Engineer: The target is the tensin-type phosphatase domain of Schizosaccharomyces pombe phosphatidylinositol 3,4,5-trisphosphate 3-phosphatase ptn1: EKVNRSFAYLDMVYITSKVIAMSTPAAGIHKLYRNDELDVFKYLTTQLKDNWILLNLCAEETVYHLELFKPNVINYGFQDHNPPPLLFLWAIVMNMDALFQTQPLLTLVVHCKAGKGRTGTVICSYLVAFGGLTAKQSLELYTEKRMVRGHGLTISSQIRYVYYIEILKQFP

The starting minibinder is: MADKIRLSPEQMDALYAKKAEFKRQLKKLQKFVDENADSKDPLTVELRRSFATDGDEGMGAFDILIKHFE

Predicted complex (target, then binder):
């Protein structure tokens, strides 16, 4: 569920056994309220070895050293407080499936800035399309796993797009 | 040091096949949207808008994936 005890201070959590949601890795002043990039890197390399890829959903400037994580980062940035373009979201979800199909041992680590809104939109959409959950179930699971005392997705368009994926997955 | 994630030719072929399949899905979805041009359904309206914008946002995301491993 949460990462192991030695890393419990990191703001990262398993949504499923193969999908992690987290706050952005960060360097400099940003690590005071995000995840220290070195600690994230240490977790990934020691616990997941070579079987991980970061999906960076930030369209805004990264606050960590991408070079530390290359080539294990794929940039799928889109604007904060919005869903991505619908077909972009659907393609990201299809790409997640493709990554798992080609690399069965892979763990996908999804982050935006806080690892909540944009990250939740993508992960819930994936769970709906390939995880066997309804949109409602995916949103409830994300809240349960990611938001110990907080709120899940709160932006209505992000929530609505997860429901759109529920409809699209049935398209012949 | 060395590149960390190198897919086999077979794995790369699988990604290209997934891209081709997604492209076929988009063409079918576009046809559905065009055949339902008068629909007020919110998803259909949103899809119509997505297909009308400049650039291929969905294929662009797949190109990002392919390029990452090429």
């Amino acid at each position: 569920e949460k990462v192991n005890r030695s890393f419990a201070y990191l703001d990262m959590v398993y949504i499923t056994s193969k999908v992690i949601a987290m706050s952005t890795p960060a360097a400099g002043i940003h690590k005071l309220y995000r995840n220290d990039e070195l600690d994230v890197f240490k977790y990934l390399t020691t616990q997941l070895k070579d079987n991980w890829i970061l999906l960076n959903l930030c369209a805004e400037e990264t606050v960590y050293h991408l070079e530390l994580f290359k080539p294990n980062v794929i940039n799928y940035g889109f604007q904060d407080h919005n869903p991505p373009p619908l077909l972009f979201l659907w393609a990201i979800v299809m790409n997640m499936d493709a990554l798992f199909q080609t690399q069965p041992l892979l763990t996908l680590v999804v982050h935006c800035k806080a690892g909540k809104g944009r990250t939740g939109t993508v992960i819930c959409s994936y769970l709906v399309a390939f995880g066997g959950l309804t949109a409602k179930q995916s949103l409830e699971l994300y809240t349960e796993k990611r938001m110990v005392r907080g709120h899940g997705l709160t932006i209505s368009s992000q929530i609505r797009y997860v429901y759109y994926i529920e409809i699209l997955k049935q398209f012949p | 040091m060395a590149d960390k994630i190198r897919l086999s030719p077979e794995q790369m072929d699988a990604l290209y096949a997934k891209k081709a399949e997604f492209k076929r899905q988009l063409k079918k979805l576009q046809k559905f949207v065009d055949e339902n041009a008068d629909s007020k359904d919110p998803l259909t309206v949103e899809l119509r808008r997505s297909f009308a914008t400049d650039g291929d946002e969905g294929m662009g995301a797949f190109d990002i994936l392919i390029k990452h491993f090429e």

Analyst: All structures here are computed, and each outcome comes from comparing predictions rather than measurements.

Engineer: Binder F32 rests on target F171, and binder L65 on target N95 and L99. How's binding affected by F32->M + L65->K?

Analyst: Very negatively, by prediction, so the start remains the running best. The binder has no reliable placement from which to read contacts. Burying a charge beside target L99 may be costly, but losing the aromatic ring could matter too.

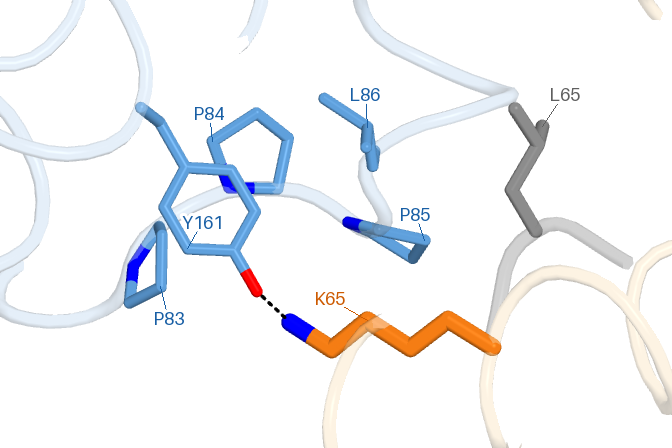
L65->K with the old binder overlaid on the new pose, the old side chain gray, the new orange, and target P83, P84, P85, L86 and Y161 blue. Here and below, any dashes link polar atoms that lie close in one sampled model; only those that persist from model to model count as bonds in the text.

Engineer: Binder G58 grazes target L87, F88 and A91, while binder H68 touches target I74 and hydrogen-bonds to the P71 backbone. Tell me whether G58->Y + H68->I leaves binding better or worse.

Analyst: Worse, as modelled. The tyrosine meets target L87, and the isoleucine keeps I74 but loses the hydrogen bond. That loss or the bulk replacing glycine could be responsible.

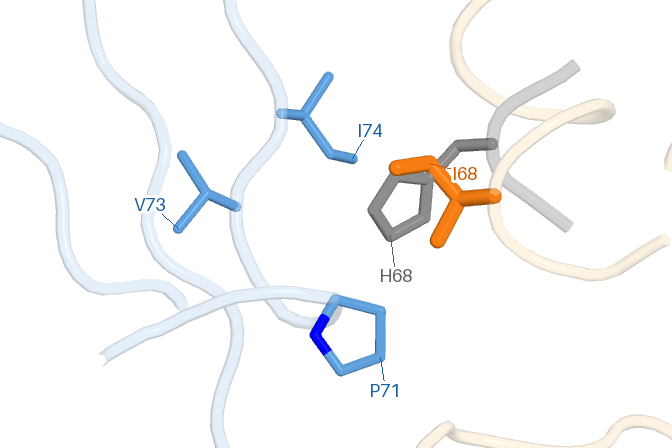
H68->I beside target P71, V73 and I74.

Engineer: Binder K4, in the N-terminal loop, just brushes target P71. How does K4->Y stack up against the running best?

Analyst: Roughly level in predicted binding, so it isn't kept. The tyrosine lies against target K70, P71 and N72 and hydrogen-bonds to the K70 backbone. Neighboring binder I5 changes partners, so the loop may simply be trading contacts.

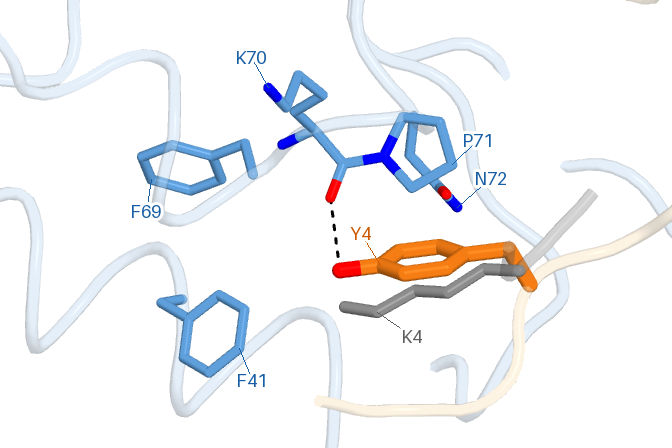
K4->Y with target F41, F69, K70, P71 and N72.

Engineer: I need a binder at least as good as the running best. Does L43->F clear that bar? This second-helix leucine sits against target Y164, I167 and L168.

Analyst: Yes, it's predicted to surpass it slightly, and becomes the running best. Phenylalanine keeps those partners and adds target L86 and F171, probably filling this hydrophobic patch more fully.

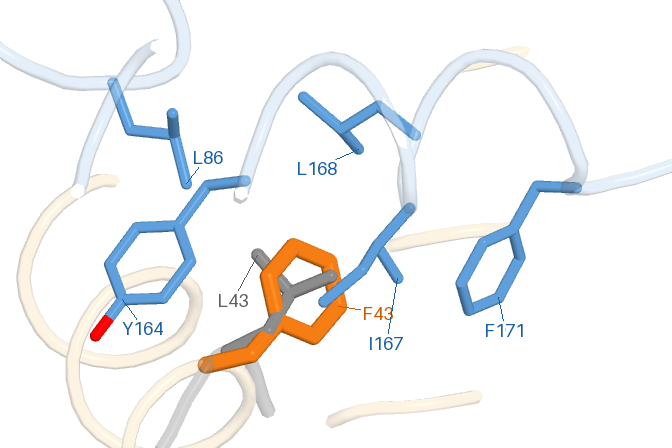
L43->F among target L86, Y164, I167, L168 and F171.

Engineer: Binder K4 skims target P71, binder G58 skims target L87, F88 and A91, and binder F69 contacts target L99. How's binding affected by K4->M + G58->M + F69->Y?

Analyst: Negatively, in the prediction. Binder M4 still hardly reaches the target, binder M58 meets target L87, and the tyrosine keeps target L99 while hydrogen-bonding to Q103. Replacing the glycine is again a suspect, though nothing isolates it.

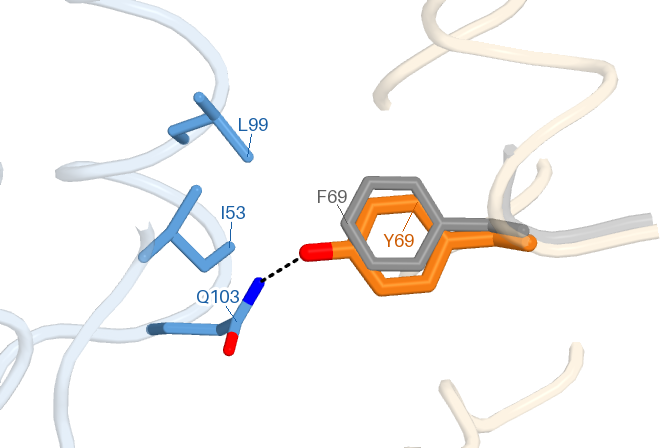
F69->Y near target I53, L99 and Q103.

Engineer: Binder D56 has no stable target partner, and G58 has only its light touch on target L87, F88 and A91. Is binding better or worse with D56->M + G58->F?

Analyst: It's predicted to be worse. The methionine finds no steady partner, while the phenylalanine contacts target P85, L87 and F88. Tyrosine, methionine and phenylalanine at binder position 58 all appear in losing variants, which suggests limited room, although each comes with other substitutions.

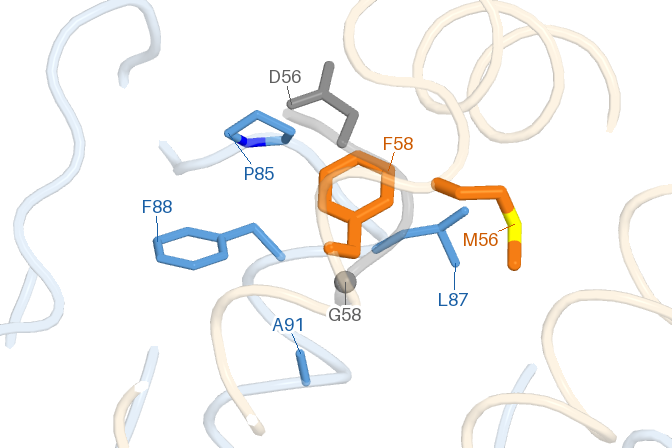
D56->M + G58->F with target P85, L87, F88 and A91.

Engineer: Binder D3 grazes target P71, and binder E46 lies against target Y161 and Y164, hydrogen-bonding to the former. How does D3->K + E46->V compare with the running best?

Analyst: Computed binding is about level, and neither is carried forward. The lysine contacts target D50 and bonds through its backbone to N72. Valine keeps both target tyrosines and adds L86, so the lost hydrogen bond may be dispensable or compensated.

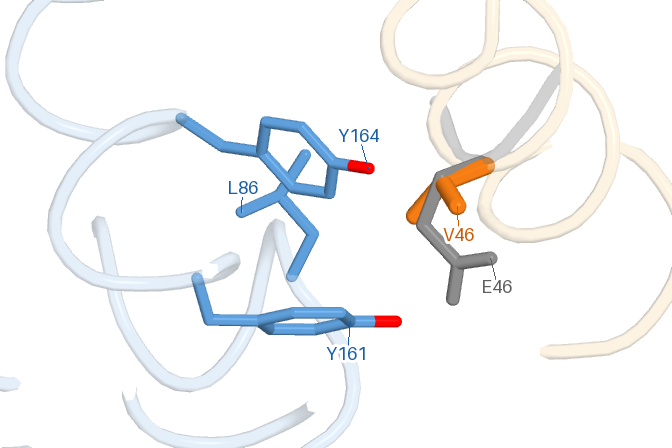
E46->V beside target L86, Y161 and Y164.

Engineer: Binder P42, early in the second helix, makes only glancing contact with target Y164. Does P42->D at least match the running best?

Analyst: No, predicted binding falls far short, and no dependable bound arrangement emerges. Proline's faint contact doesn't explain that. It may set the shape of the helix's start and so position binder F43.

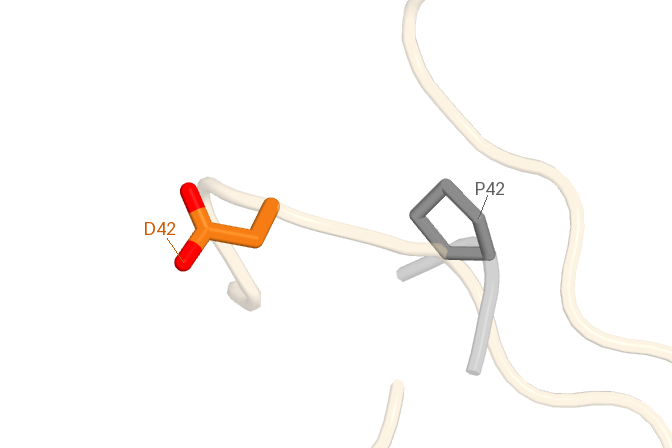
P42->D with the old binder overlaid on the new pose and no target residue near enough to draw.

Engineer: Binder A2 brushes target K70 and P71, and binder F43 contacts target L86, Y164, I167, L168 and F171. What does A2->Y + F43->M do to binding?

Analyst: It's expected to weaken it. The tyrosine touches target E67, L68 and K70 and bonds to the E67 backbone, but methionine gives up target L86 and F171. That fits a preference for the ring at binder position 43, though the tyrosine could share the blame.

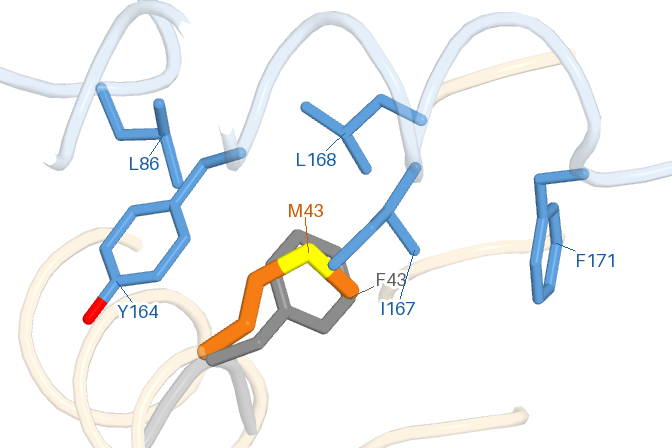
F43->M among target L86, Y164, I167, L168 and F171.

Engineer: Tell me whether H68->V alone leaves binding better or worse. That histidine bonds to the target's P71 backbone and leans on I74.

Analyst: Slightly worse, by prediction, so histidine stays. Valine scarcely reaches target P71, V73 and I74. Its shortness and inability to form a side-chain hydrogen bond probably account for the small loss.

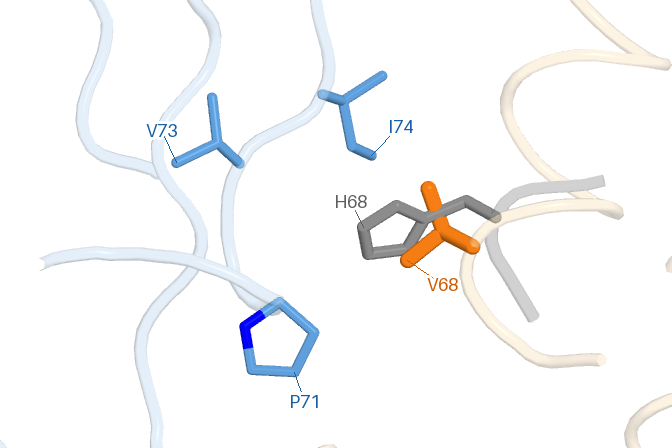
H68->V near target P71, V73 and I74.

Engineer: Binder L29 contacts target L168 and F171. Binder S50 and F51 both touch target L87, with the serine bonding to its backbone. How does L29->M + S50->A + F51->L stack up?

Analyst: Ahead in predicted binding, making it the running best. Methionine and leucine keep their predecessors' partners, while alanine loses the hydrogen bond and sits against target L86 and L87. A small nonpolar residue may suit those leucines, but the credit belongs to the set.

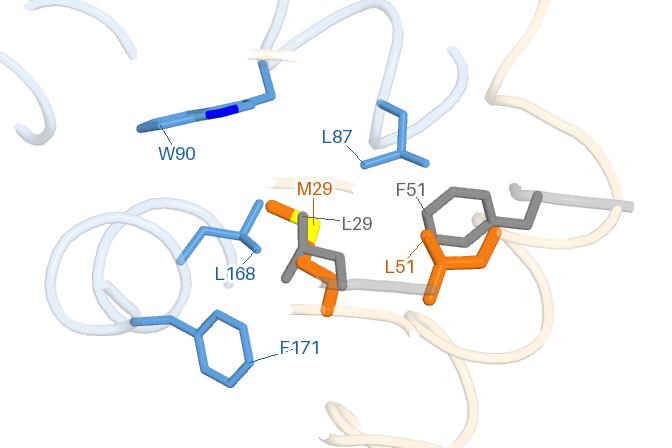
L29->M + F51->L with target L87, W90, L168 and F171.

Engineer: Binder R6, in the loop, has no lasting target contact. I need at least a match for the running best. Does R6->E deliver?

Analyst: Yes, modelled binding about matches it, though the substitution isn't adopted. Glutamate only grazes target Q103, so this position is probably too peripheral for its charge to matter.

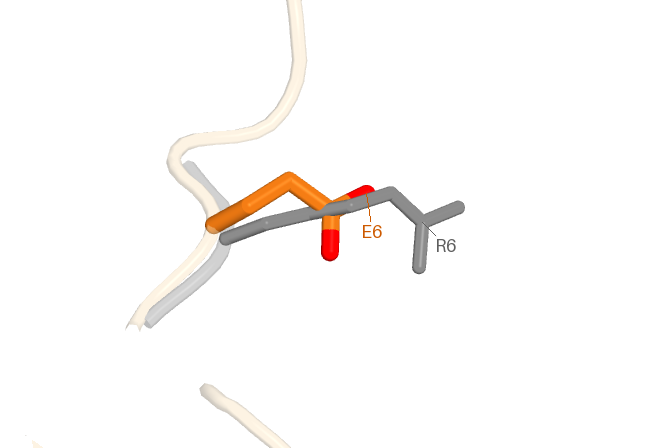
R6->E, with no target residue close enough to show.

Engineer: Binder K28, in the first helix, rests on target P172, and binder G55 skims target L87. How's binding affected by K28->F + G55->V?

Analyst: Positively, by a slight predicted margin, and this becomes the running best. Phenylalanine covers target F171 and P172, while valine still only skims L87. Packing between rings is a plausible reason, but the two effects aren't separated.

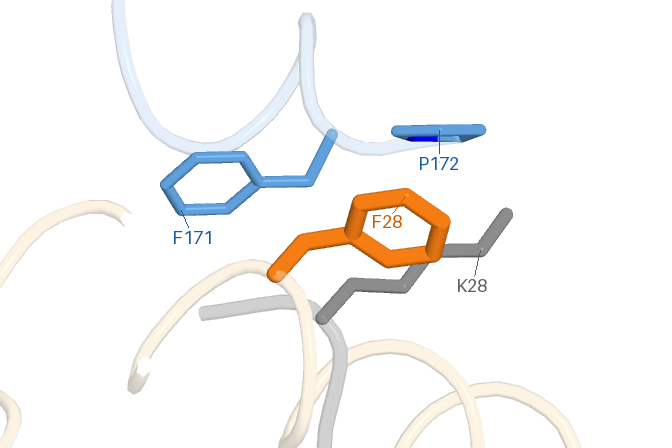
K28->F beside target F171 and P172.

Engineer: Binder M29 now touches target L87 and F171, and binder H68 still engages target I74 and the P71 backbone. Does M29->L + H68->K leave binding better or worse?

Analyst: Neither; predicted binding looks about equal, and the running best stands. Leucine keeps the same partners, and lysine hydrogen-bonds to the backbones of target P71 and V73. Unlike valine or isoleucine, it has a side-chain donor, which may let it stand in for histidine.

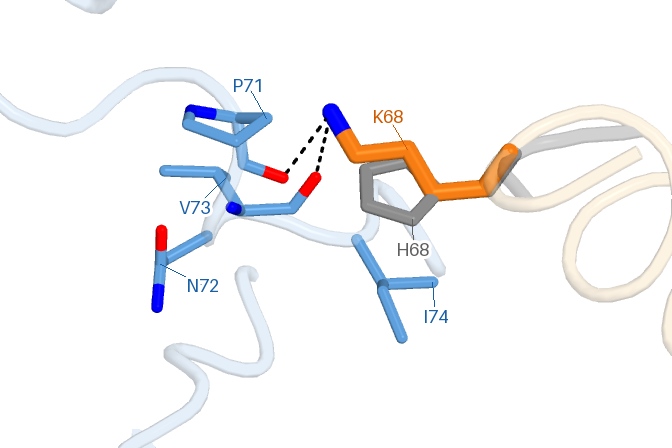
H68->K with target P71, N72, V73 and I74.

Engineer: Binder E21 touches target M94, binder L47 meets target Y164 and I167, and binder L65 meets target I74, N95 and L99. Where does E21->W + L47->F + L65->Y stand against the running best?

Analyst: Roughly level, as computed, so it's set aside. Tryptophan adds target W90 and F130, phenylalanine adds L86 and L168, and tyrosine adds A98 and bonds to the N95 and L99 backbones. Losses elsewhere, including binder L51 against target L87, may offset these gains.

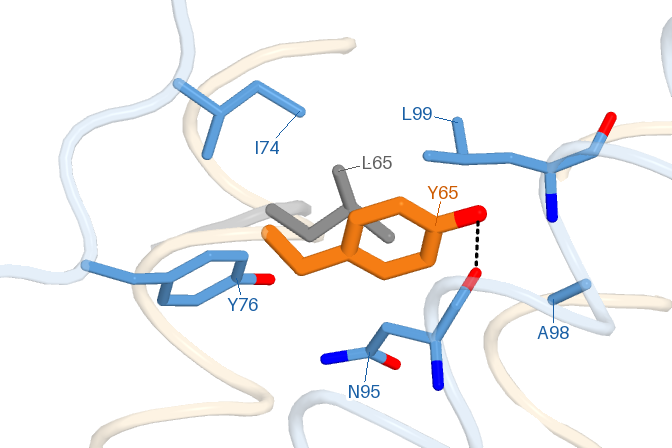
L65->Y among target I74, Y76, N95, A98 and L99.

Engineer: Binder D54 touches target P85 and L87 and bonds to the L86 backbone. Binder F62 contacts target A91, M94 and N95, and binder I64 contacts target Y76. Is D54->T + F62->L + I64->K at least as good as the running best?

Analyst: Yes, it's predicted to match it, without replacing it. Threonine keeps target P85 and bonds to the L87 backbone, leucine retains only target A91, and lysine keeps target Y76 while bonding to the N75 backbone. Gains and losses may cancel.

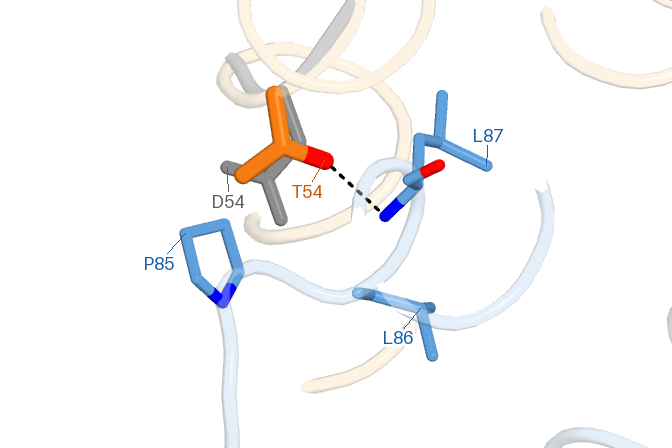
D54->T beside target P85, L86 and L87.

Engineer: Which design is best overall?

Analyst: The one carrying K28->F + L29->M + L43->F + S50->A + F51->L + G55->V, predicted to bind far better than the start: MADKIRLSPEQMDALYAKKAEFKRQLKFMQKFVDENADSKDPFTVELRRALATDVDEGMGAFDILIKHFE

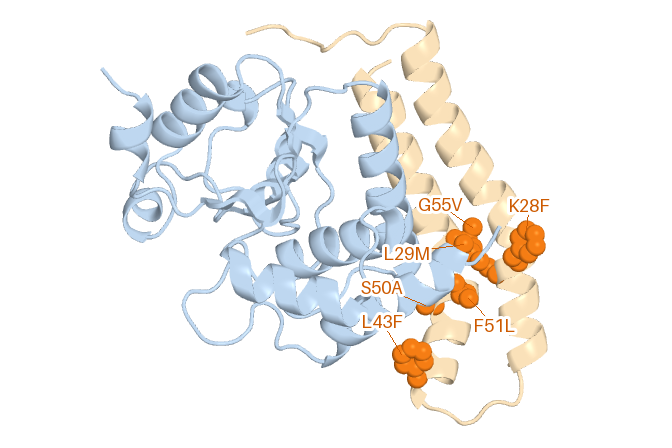
The whole final complex, with the target pale blue, the binder pale orange and side chains that differ from the start as orange spheres.

Engineer: What does this target want from a binder?

Analyst: The predictions favor a largely hydrophobic face across both helices. Phenylalanine at binder position 43, against target Y164 and I167, gives the only isolated gain, a slight one. Supported as groups are binder F28 with V55, and M29 with A50 and L51, placing nonpolar side chains around target L86, L87, F171 and P172.

They also favor a hydrogen-bond donor at binder position 68, facing the target's P71 backbone, and leucine or possibly tyrosine at binder position 65, against target L99. Binder F22 on target W90 and M94, and binder K18's salt bridge to target D97, persist in the interface but are never varied.

They argue against aspartate at binder position 42, against F32->M + L65->K together and, less certainly, against bulk at position 58. Extra contacts from the binder's N-terminal loop bring no evident gain in predicted binding.